Mutational analysis of a minibinder against a RelE/ParE family toxin

The starting design is a 90-residue minibinder with no well-defined position on its target, a RelE/ParE family toxin from a type II toxin-antitoxin system of Actinomycetes. All structures here are predicted, and every binding outcome is computed from them rather than measured.

Target: MRDYQTVLTAAALRSLRSVPPRVAEPLVAFIFGSLADAPRRRGKPLQRELEGRWSARRGDYRIVYRLDEDTKTMCLLKIDHRADMYRPR

Starting design: MEWRIIGVEEDGIEIALIYVDGRFLLNVAPTDDRLDQFTVEPDPSNGRLHFSPDVRRNGGYKRIKASVPIDASDEEILAFLRSVLKEILQ

In silico complex, binder last:
């Protein structure tokens, strides 16, 4: 059961489109299923300049998101592949 | 879980919906602030999907309202997305 409405930024949508289809299906199922059901349990709060943001992992991918408790919204900010975390943006 | 992305692009402006498990979600490319992000909600009372994006024009907003049947084809949804894109580009 989802407690949170999920929305995507344009950056998150572009990230998702760049994921190979075979990997995208289980990733989408995680994001809109388990993660949306319990984003505070399934992820970790980030610190320092990223404070207020959250991170969760599924396989080789890291999902960065923000939570708005007033509207019960999980806003996906980006999806990174582990190998791509070392590349310039 | 069923999901797909349906979208249109012209002149660097993209409008896309992601369909997940009976819902459409919309994201707009961040380089274009004329279209606010919006979602699509089914209306069970009449079996239609409702779209109400706000388009920023000349210091104000214009709300574009449309609906399609809940079982609309991808082509019908693409036609709506193209019409929104044309409003932005006017």
């Amino acid at each position: 059961m989802r407690d949170y409405q999920t929305v995507l930024t344009a950056a998150a949508l572009r990230s998702l489109r760049s994921v190979p289809p075979r990997v995208a299906e289980p990733l989408v199922a995680f994001i809109f299923g388990s993660l949306a059901d319990a984003p505070r349990r399934r992820g970790k709060p980030l610190q320092r300049e990223l404070e207020g943001r959250w991170s969760a992992r599924r396989g080789d991918y890291r999902i960065v998101y923000r939570l708005d408790e007033d509207t019960k919204t999980m806003c996906l900010l980006k999806i990174d592949h582990r190998a791509d975390m070392y590349r310039p943006r | 879980m069923e999901w797909r992305i349906i979208g249109v692009e012209e002149d660097g402006i993209e409008i896309a919906l992601i369909y997940v498990d009976g819902r459409f979600l919309l994201n707009v490319a961040p380089t274009d602030d004329r279209l606010d992000q919006f979602t699509v909600e089914p209306d069970p009372s009449n079996g239609r999907l409702h779209f109400s994006p706000d388009v920023r024009r000349n210091g104000g907003y214009k709300r574009i309202k449309a609906s399609v049947p809940i079982d609309a084809s991808d082509e019908e949804i693409l036609a709506f997305l193209r019409s929104v894109l044309k409003e932005i580009l006017q």

Each variant mutates the working design, the best binder so far, and is compared with it.

Leu25Tyr, in the binder's third strand, gives a large predicted gain. The binder now settles into a defined pose with Tyr25 against target Phe32, plausibly because the ring offers a broad surface to this aromatic partner. This variant becomes the working design.

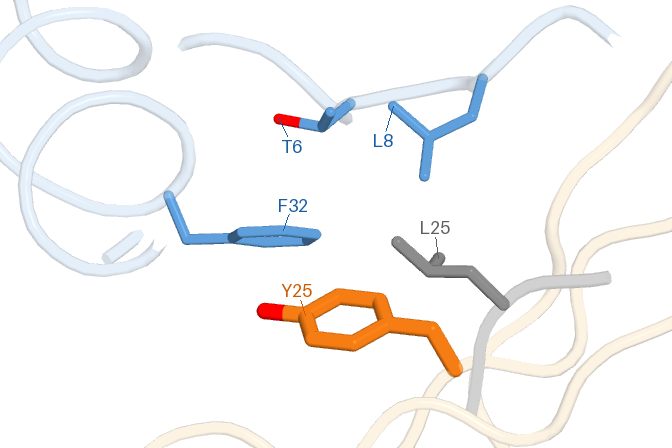
Leu25Tyr near target Thr6, Leu8 and Phe32, with the old side chain gray, the new one orange and target residues blue. These views use one predicted model apiece and draw its polar contacts as dashes; the discussion ignores those that don't recur across predictions.

Met1Leu + Arg23Ser is predicted to impair binding severely. Binder Met1 lay against target Glu25, Val28 and Ala29, while Arg23 in the third strand had no stable partner. The pose becomes uncertain, and the two effects cannot be separated.

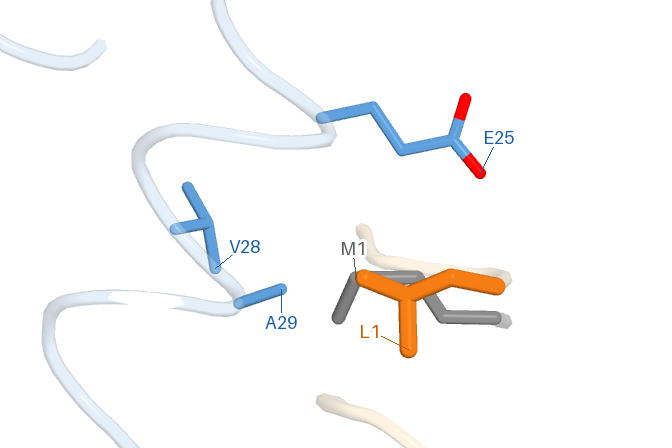
Met1Leu near target Glu25, Val28 and Ala29.

Ile5Leu, in the first strand, outperforms in silico and is carried forward. Both isomers rest on target Leu16 and Arg17, but moving the branch away from the backbone may ease the fit. Binder Trp3 gains a hydrogen bond to target Glu25, and binder Glu14 and Val20 reach target Leu13 and Ala29, respectively.

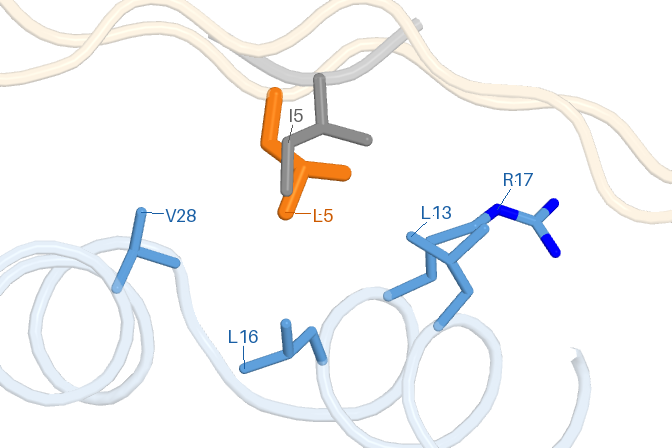
Ile5Leu near target Leu13, Leu16, Arg17 and Val28.

Asp21Glu produces a predicted loss. The loop aspartate has no consistent contact, and the longer glutamate only grazes target Ala29 and Gly33, which does little to explain the result.

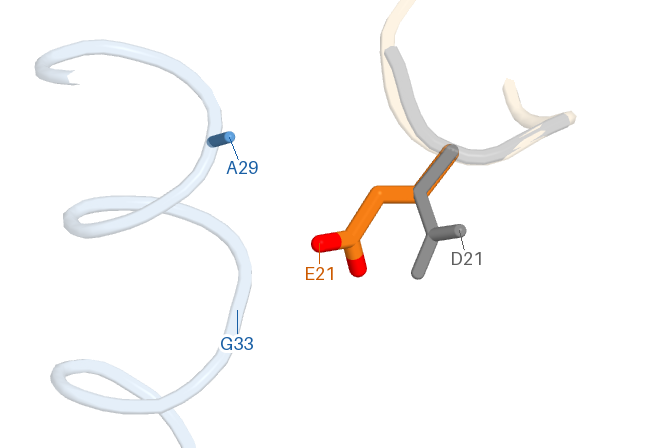
Asp21Glu near target Ala29 and Gly33.

Met1Ser underperforms in silico. Either terminal residue merely brushes target Glu25, so the cost may be indirect: binder Trp3 loses target Pro21 and its bond to Glu25, and binder Leu5 leaves target Leu16.

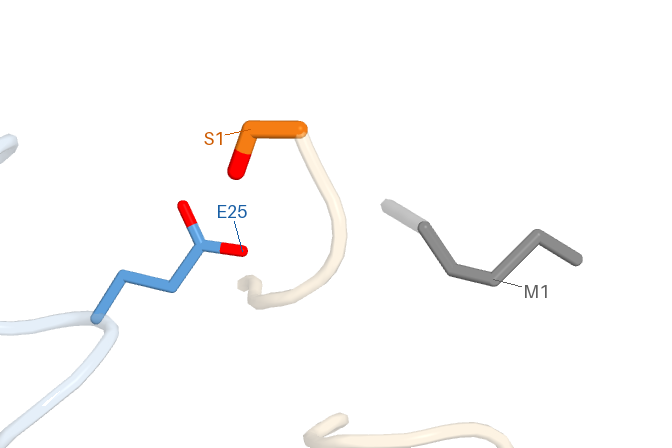
Met1Ser near target Glu25, with the old binder laid onto the new pose.

Glu2Ser is predicted to impair binding. The loop glutamate has no lasting partner, and serine only skims target Glu25. Binder Trp3 again trades target Pro21 and the Glu25 bond for Val28, suggesting that the N-terminus helps position its ring.

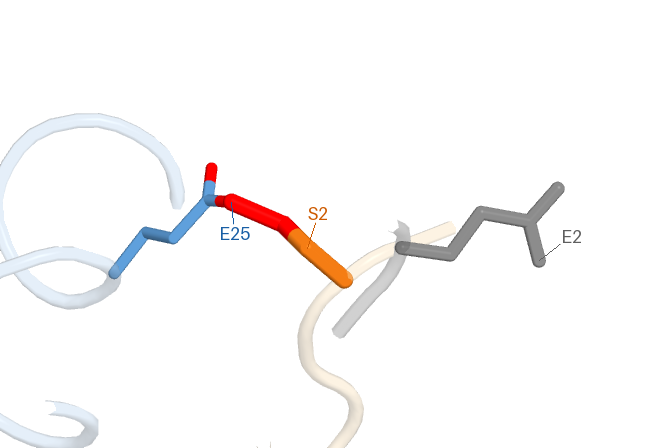
Glu2Ser near target Glu25.

Thr39Trp, in the fourth strand, brings a large predicted loss. Threonine makes a backbone hydrogen bond to target Gln5, bonds to the backbone of Thr6 and packs against Val7. Tryptophan keeps the latter two interactions and lies against Gln5 without bonding to it. Its bulk may disturb the close approach of the two strands.

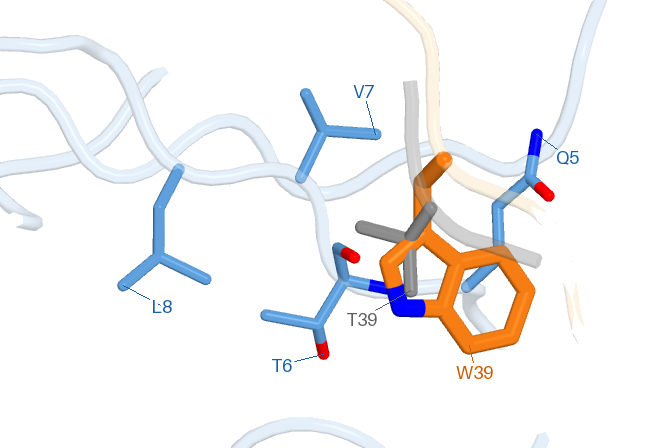
Thr39Trp near target Gln5, Thr6, Val7 and Leu8.

With Ala16Tyr, in the second strand, predicted binding falls sharply. The alanine methyl sits against target Leu13, and with tyrosine no reliable pose remains. There is probably too little room for a ring beside this helix.

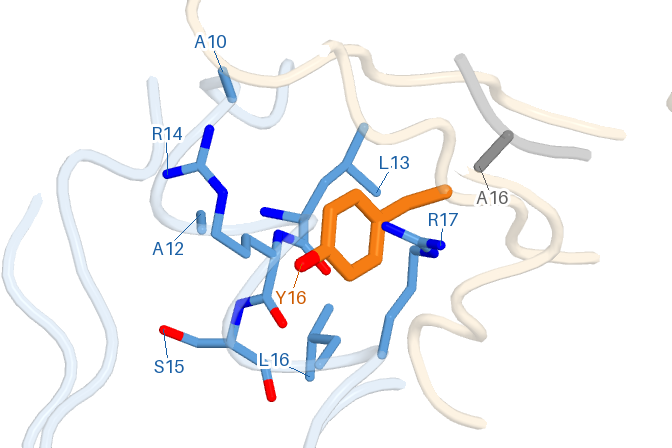
Ala16Tyr laid onto the earlier pose, near target Ala10, Leu13, Leu16 and Arg17.

Tyr25Phe results in a predicted loss. Packing against target Phe32 survives, but removing the hydroxyl removes a hydrogen bond to target Arg2. Together with the earlier leucine, this suggests that the polar tip contributes alongside the ring.

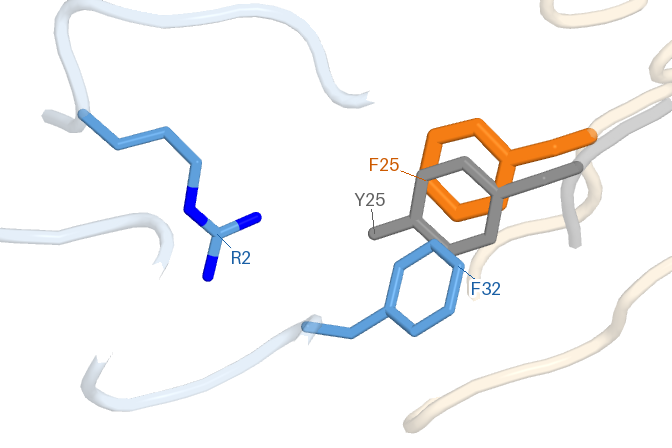
Tyr25Phe near target Arg2 and Phe32.

Glu9Ser, in the first strand, underperforms heavily in silico. Glutamate makes only marginal contact with target Arg17, yet serine leaves the binder's placement unresolved. Longer-range attraction to this arginine-rich helix may matter, though direct contacts do not account for the result.

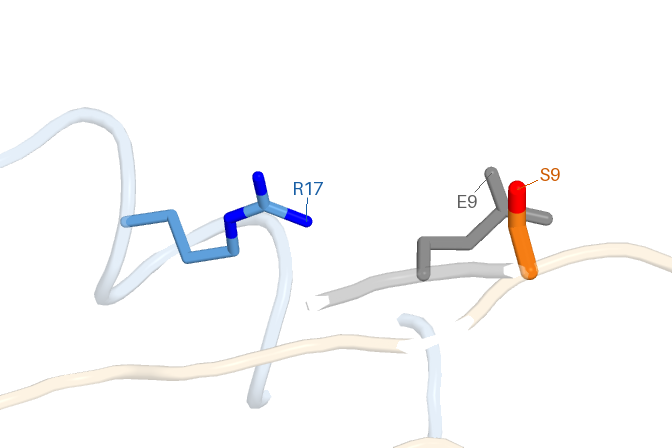
Glu9Ser near target Arg17.

Phe38Asp is predicted to weaken binding greatly. Both residues scarcely touch target Val7, while binder Glu14 and Asn27 lose their packing on target Ala10 and Leu13, respectively. A charge in place of a hydrophobic ring may unsettle the binder's fourth strand.

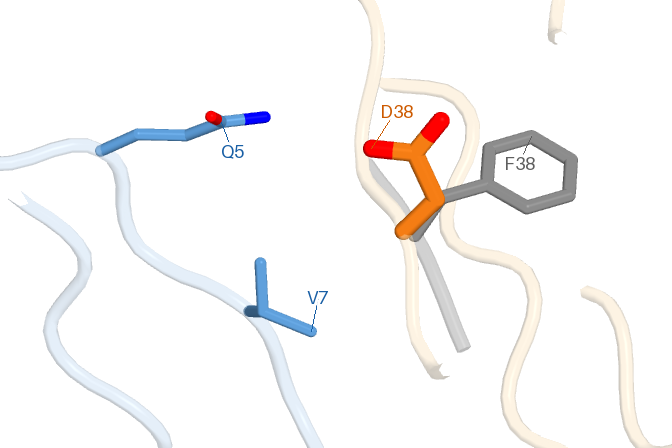
Phe38Asp near target Gln5 and Val7.

Ala29Leu, in the third strand, carries a large predicted loss. Alanine fits against target Thr9 and Ala10, whereas leucine yields no dependable pose, probably because the space is too shallow.

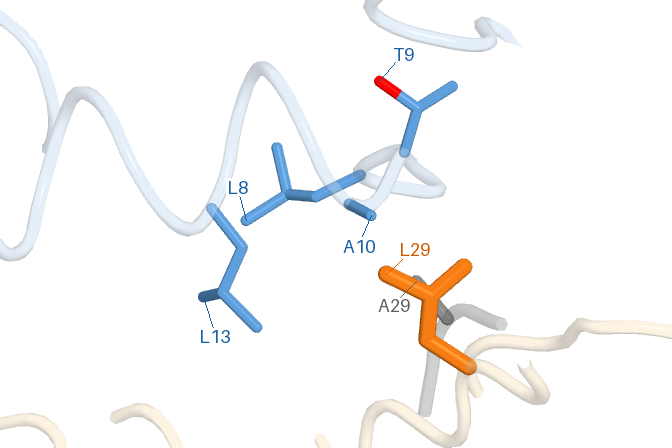
Ala29Leu near target Leu8, Thr9, Ala10 and Leu13.

Glu2Ser + Val20Ala is predicted to impair binding strongly. Ser2 again just brushes target Glu25. In the second strand, Val20 spans target Val28, Ala29 and Phe32, but alanine reaches only Val28. Since Glu2Ser alone costs less, the reduced hydrophobic coverage probably adds to the loss.

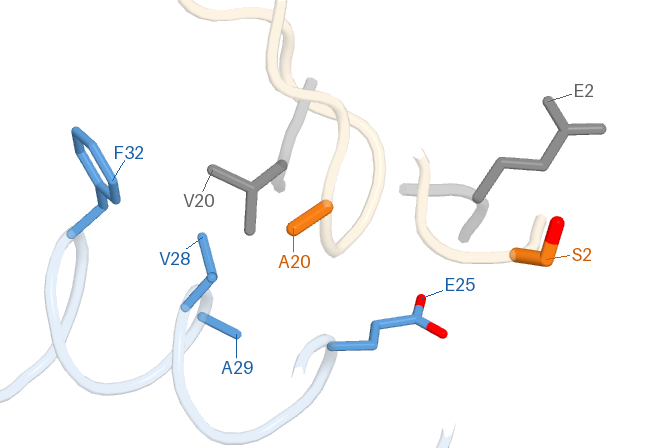
Glu2Ser + Val20Ala near target Glu25, Val28, Ala29 and Phe32.

Arg23Tyr underperforms in silico by a wide margin. It removes a positive charge close to target Arg2, but tyrosine finds no steady partner, and binder Glu14 loses its salt bridge to target Arg14. Any relief of repulsion appears outweighed, for reasons the local contacts leave unclear.

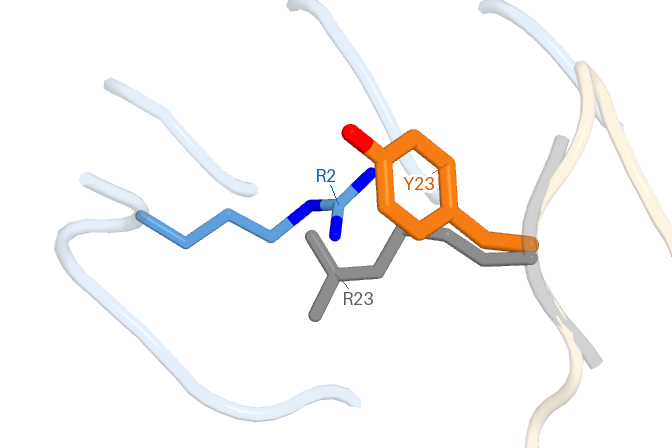
Arg23Tyr near target Arg2.

Gly7Ser, in the first strand, gives a predicted loss. Serine hydrogen-bonds to target Arg17, which glycine only grazed, but binder Trp3 loses target Pro21 and its Glu25 bond, and binder Glu14 leaves target Leu13. Even a small side chain here may shift the surrounding fit.

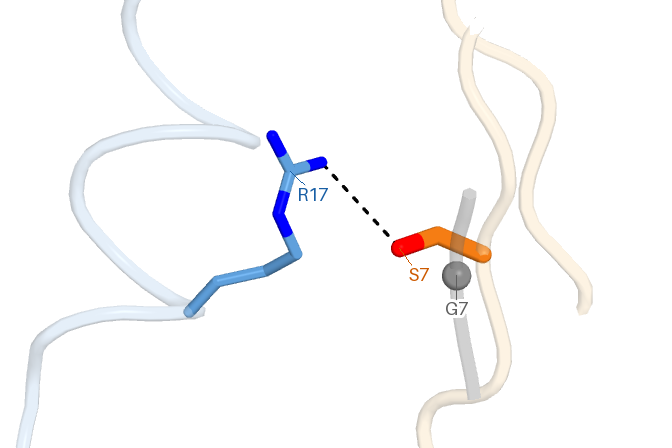
Gly7Ser near target Arg17.

Val20Ala + Arg23Pro leads to a large predicted loss. No clear pose persists once the valine covering target Val28, Ala29 and Phe32 and the arginine near target Arg2 are replaced. Lost packing and distortion of the strand by proline could both contribute.

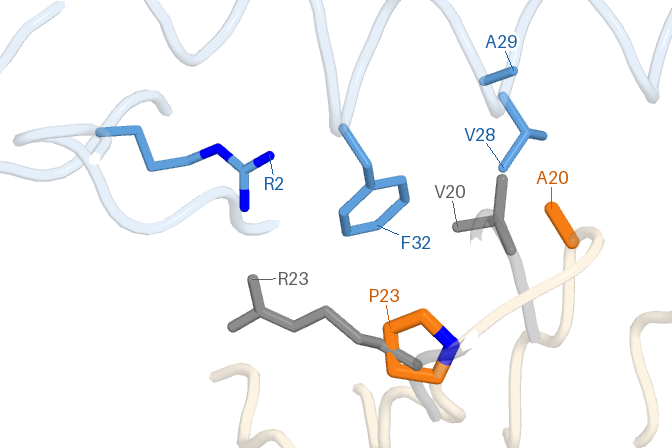
Val20Ala + Arg23Pro near target Arg2, Val28, Ala29 and Phe32.

Trp3Tyr + Asp21Glu is predicted to improve binding and becomes the working design. In the N-terminal loop, tyrosine retains tryptophan's packing on target Pro21, Ala24 and Glu25 and adds Val28, while giving up the Glu25 hydrogen bond. Binder Glu21 now rests on target Ala29, although binder Val20 leaves target Phe32. Asp21Glu alone underperformed, so the gain may come from the smaller ring or from the combination; Trp3Tyr is not tested alone.

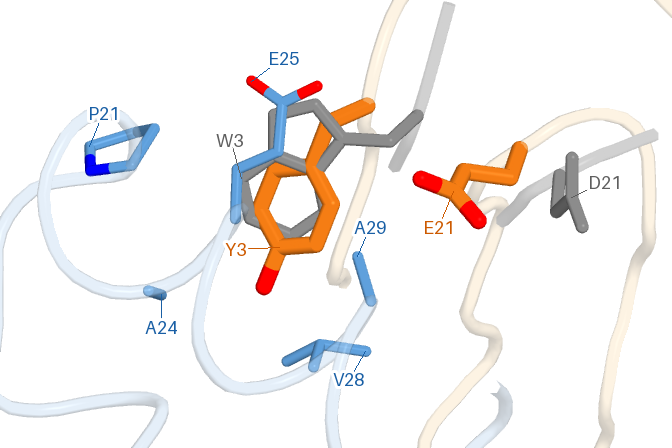
Trp3Tyr + Asp21Glu near target Pro21, Ala24, Glu25, Val28 and Ala29.

Gln37Phe, in a loop, underperforms in silico. Phenylalanine keeps glutamine's contact with target Val7 and adds Thr9, but binder Thr39 loses target Val7, and binder Glu14 loses its salt bridge to target Arg14. The extra packing apparently fails to compensate.

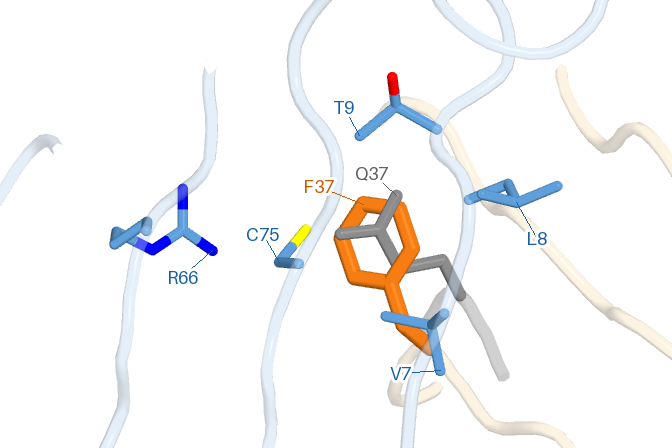
Gln37Phe near target Val7, Leu8, Thr9, Arg66 and Cys75.

Ala29Glu incurs a large predicted loss. Replacing the methyl that meets target Thr9 and Ala10 again leaves the pose undefined. As both a nonpolar and a charged replacement fare badly, size is the likely constraint.

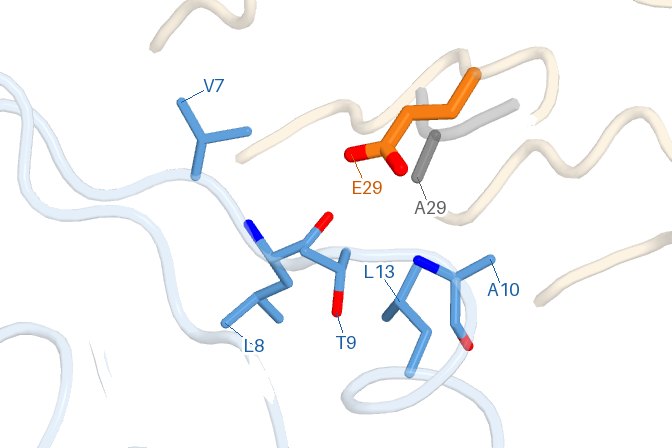
Ala29Glu laid onto the earlier pose, near target Val7, Leu8, Thr9, Ala10 and Leu13.

The best design overall carries Trp3Tyr + Ile5Leu + Asp21Glu + Leu25Tyr. It has a confidently modelled interface and a large predicted gain over the start.

Final design: MEYRLIGVEEDGIEIALIYVEGRFYLNVAPTDDRLDQFTVEPDPSNGRLHFSPDVRRNGGYKRIKASVPIDASDEEILAFLRSVLKEILQ

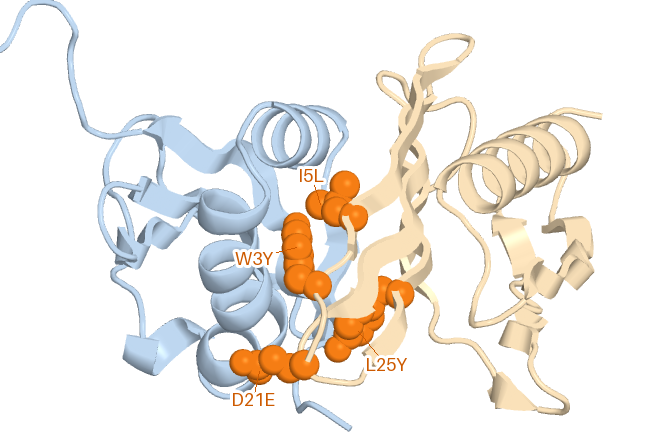
The final complex, with the target pale blue, the binder pale orange and side chains that differ from the start as orange spheres.

The predictions favor a binder that covers the target's helical face with well-fitted aromatic and aliphatic side chains. Binder Tyr25 and Ile18 meet target Phe32, with tyrosine preferred to leucine or phenylalanine at position 25. Binder Tyr3, Val20 and Glu21 cover the helix from target Pro21 to Ala29, and binder Leu5 suits target Leu16 and Arg17.

Polar contacts complete the modelled interface. Binder Glu14 forms salt bridges with target Arg14 and Arg17, and binder Gly7 makes a backbone hydrogen bond to the latter. The compact polar side chains of binder Thr39 and Asn27 lie along the target strand from Gln5 to Leu8, where both residues hydrogen-bond to its backbone.

The predictions argue against enlarging binder Gly7, Ala16 or Ala29, placing bulky rings at binder positions 37 and 39, or shrinking binder Val20. They also favor retaining binder Met1, Glu2, Glu9, Arg23 and Phe38, despite their sparse direct contacts. An added contact is no assurance of a predicted gain when others are lost elsewhere.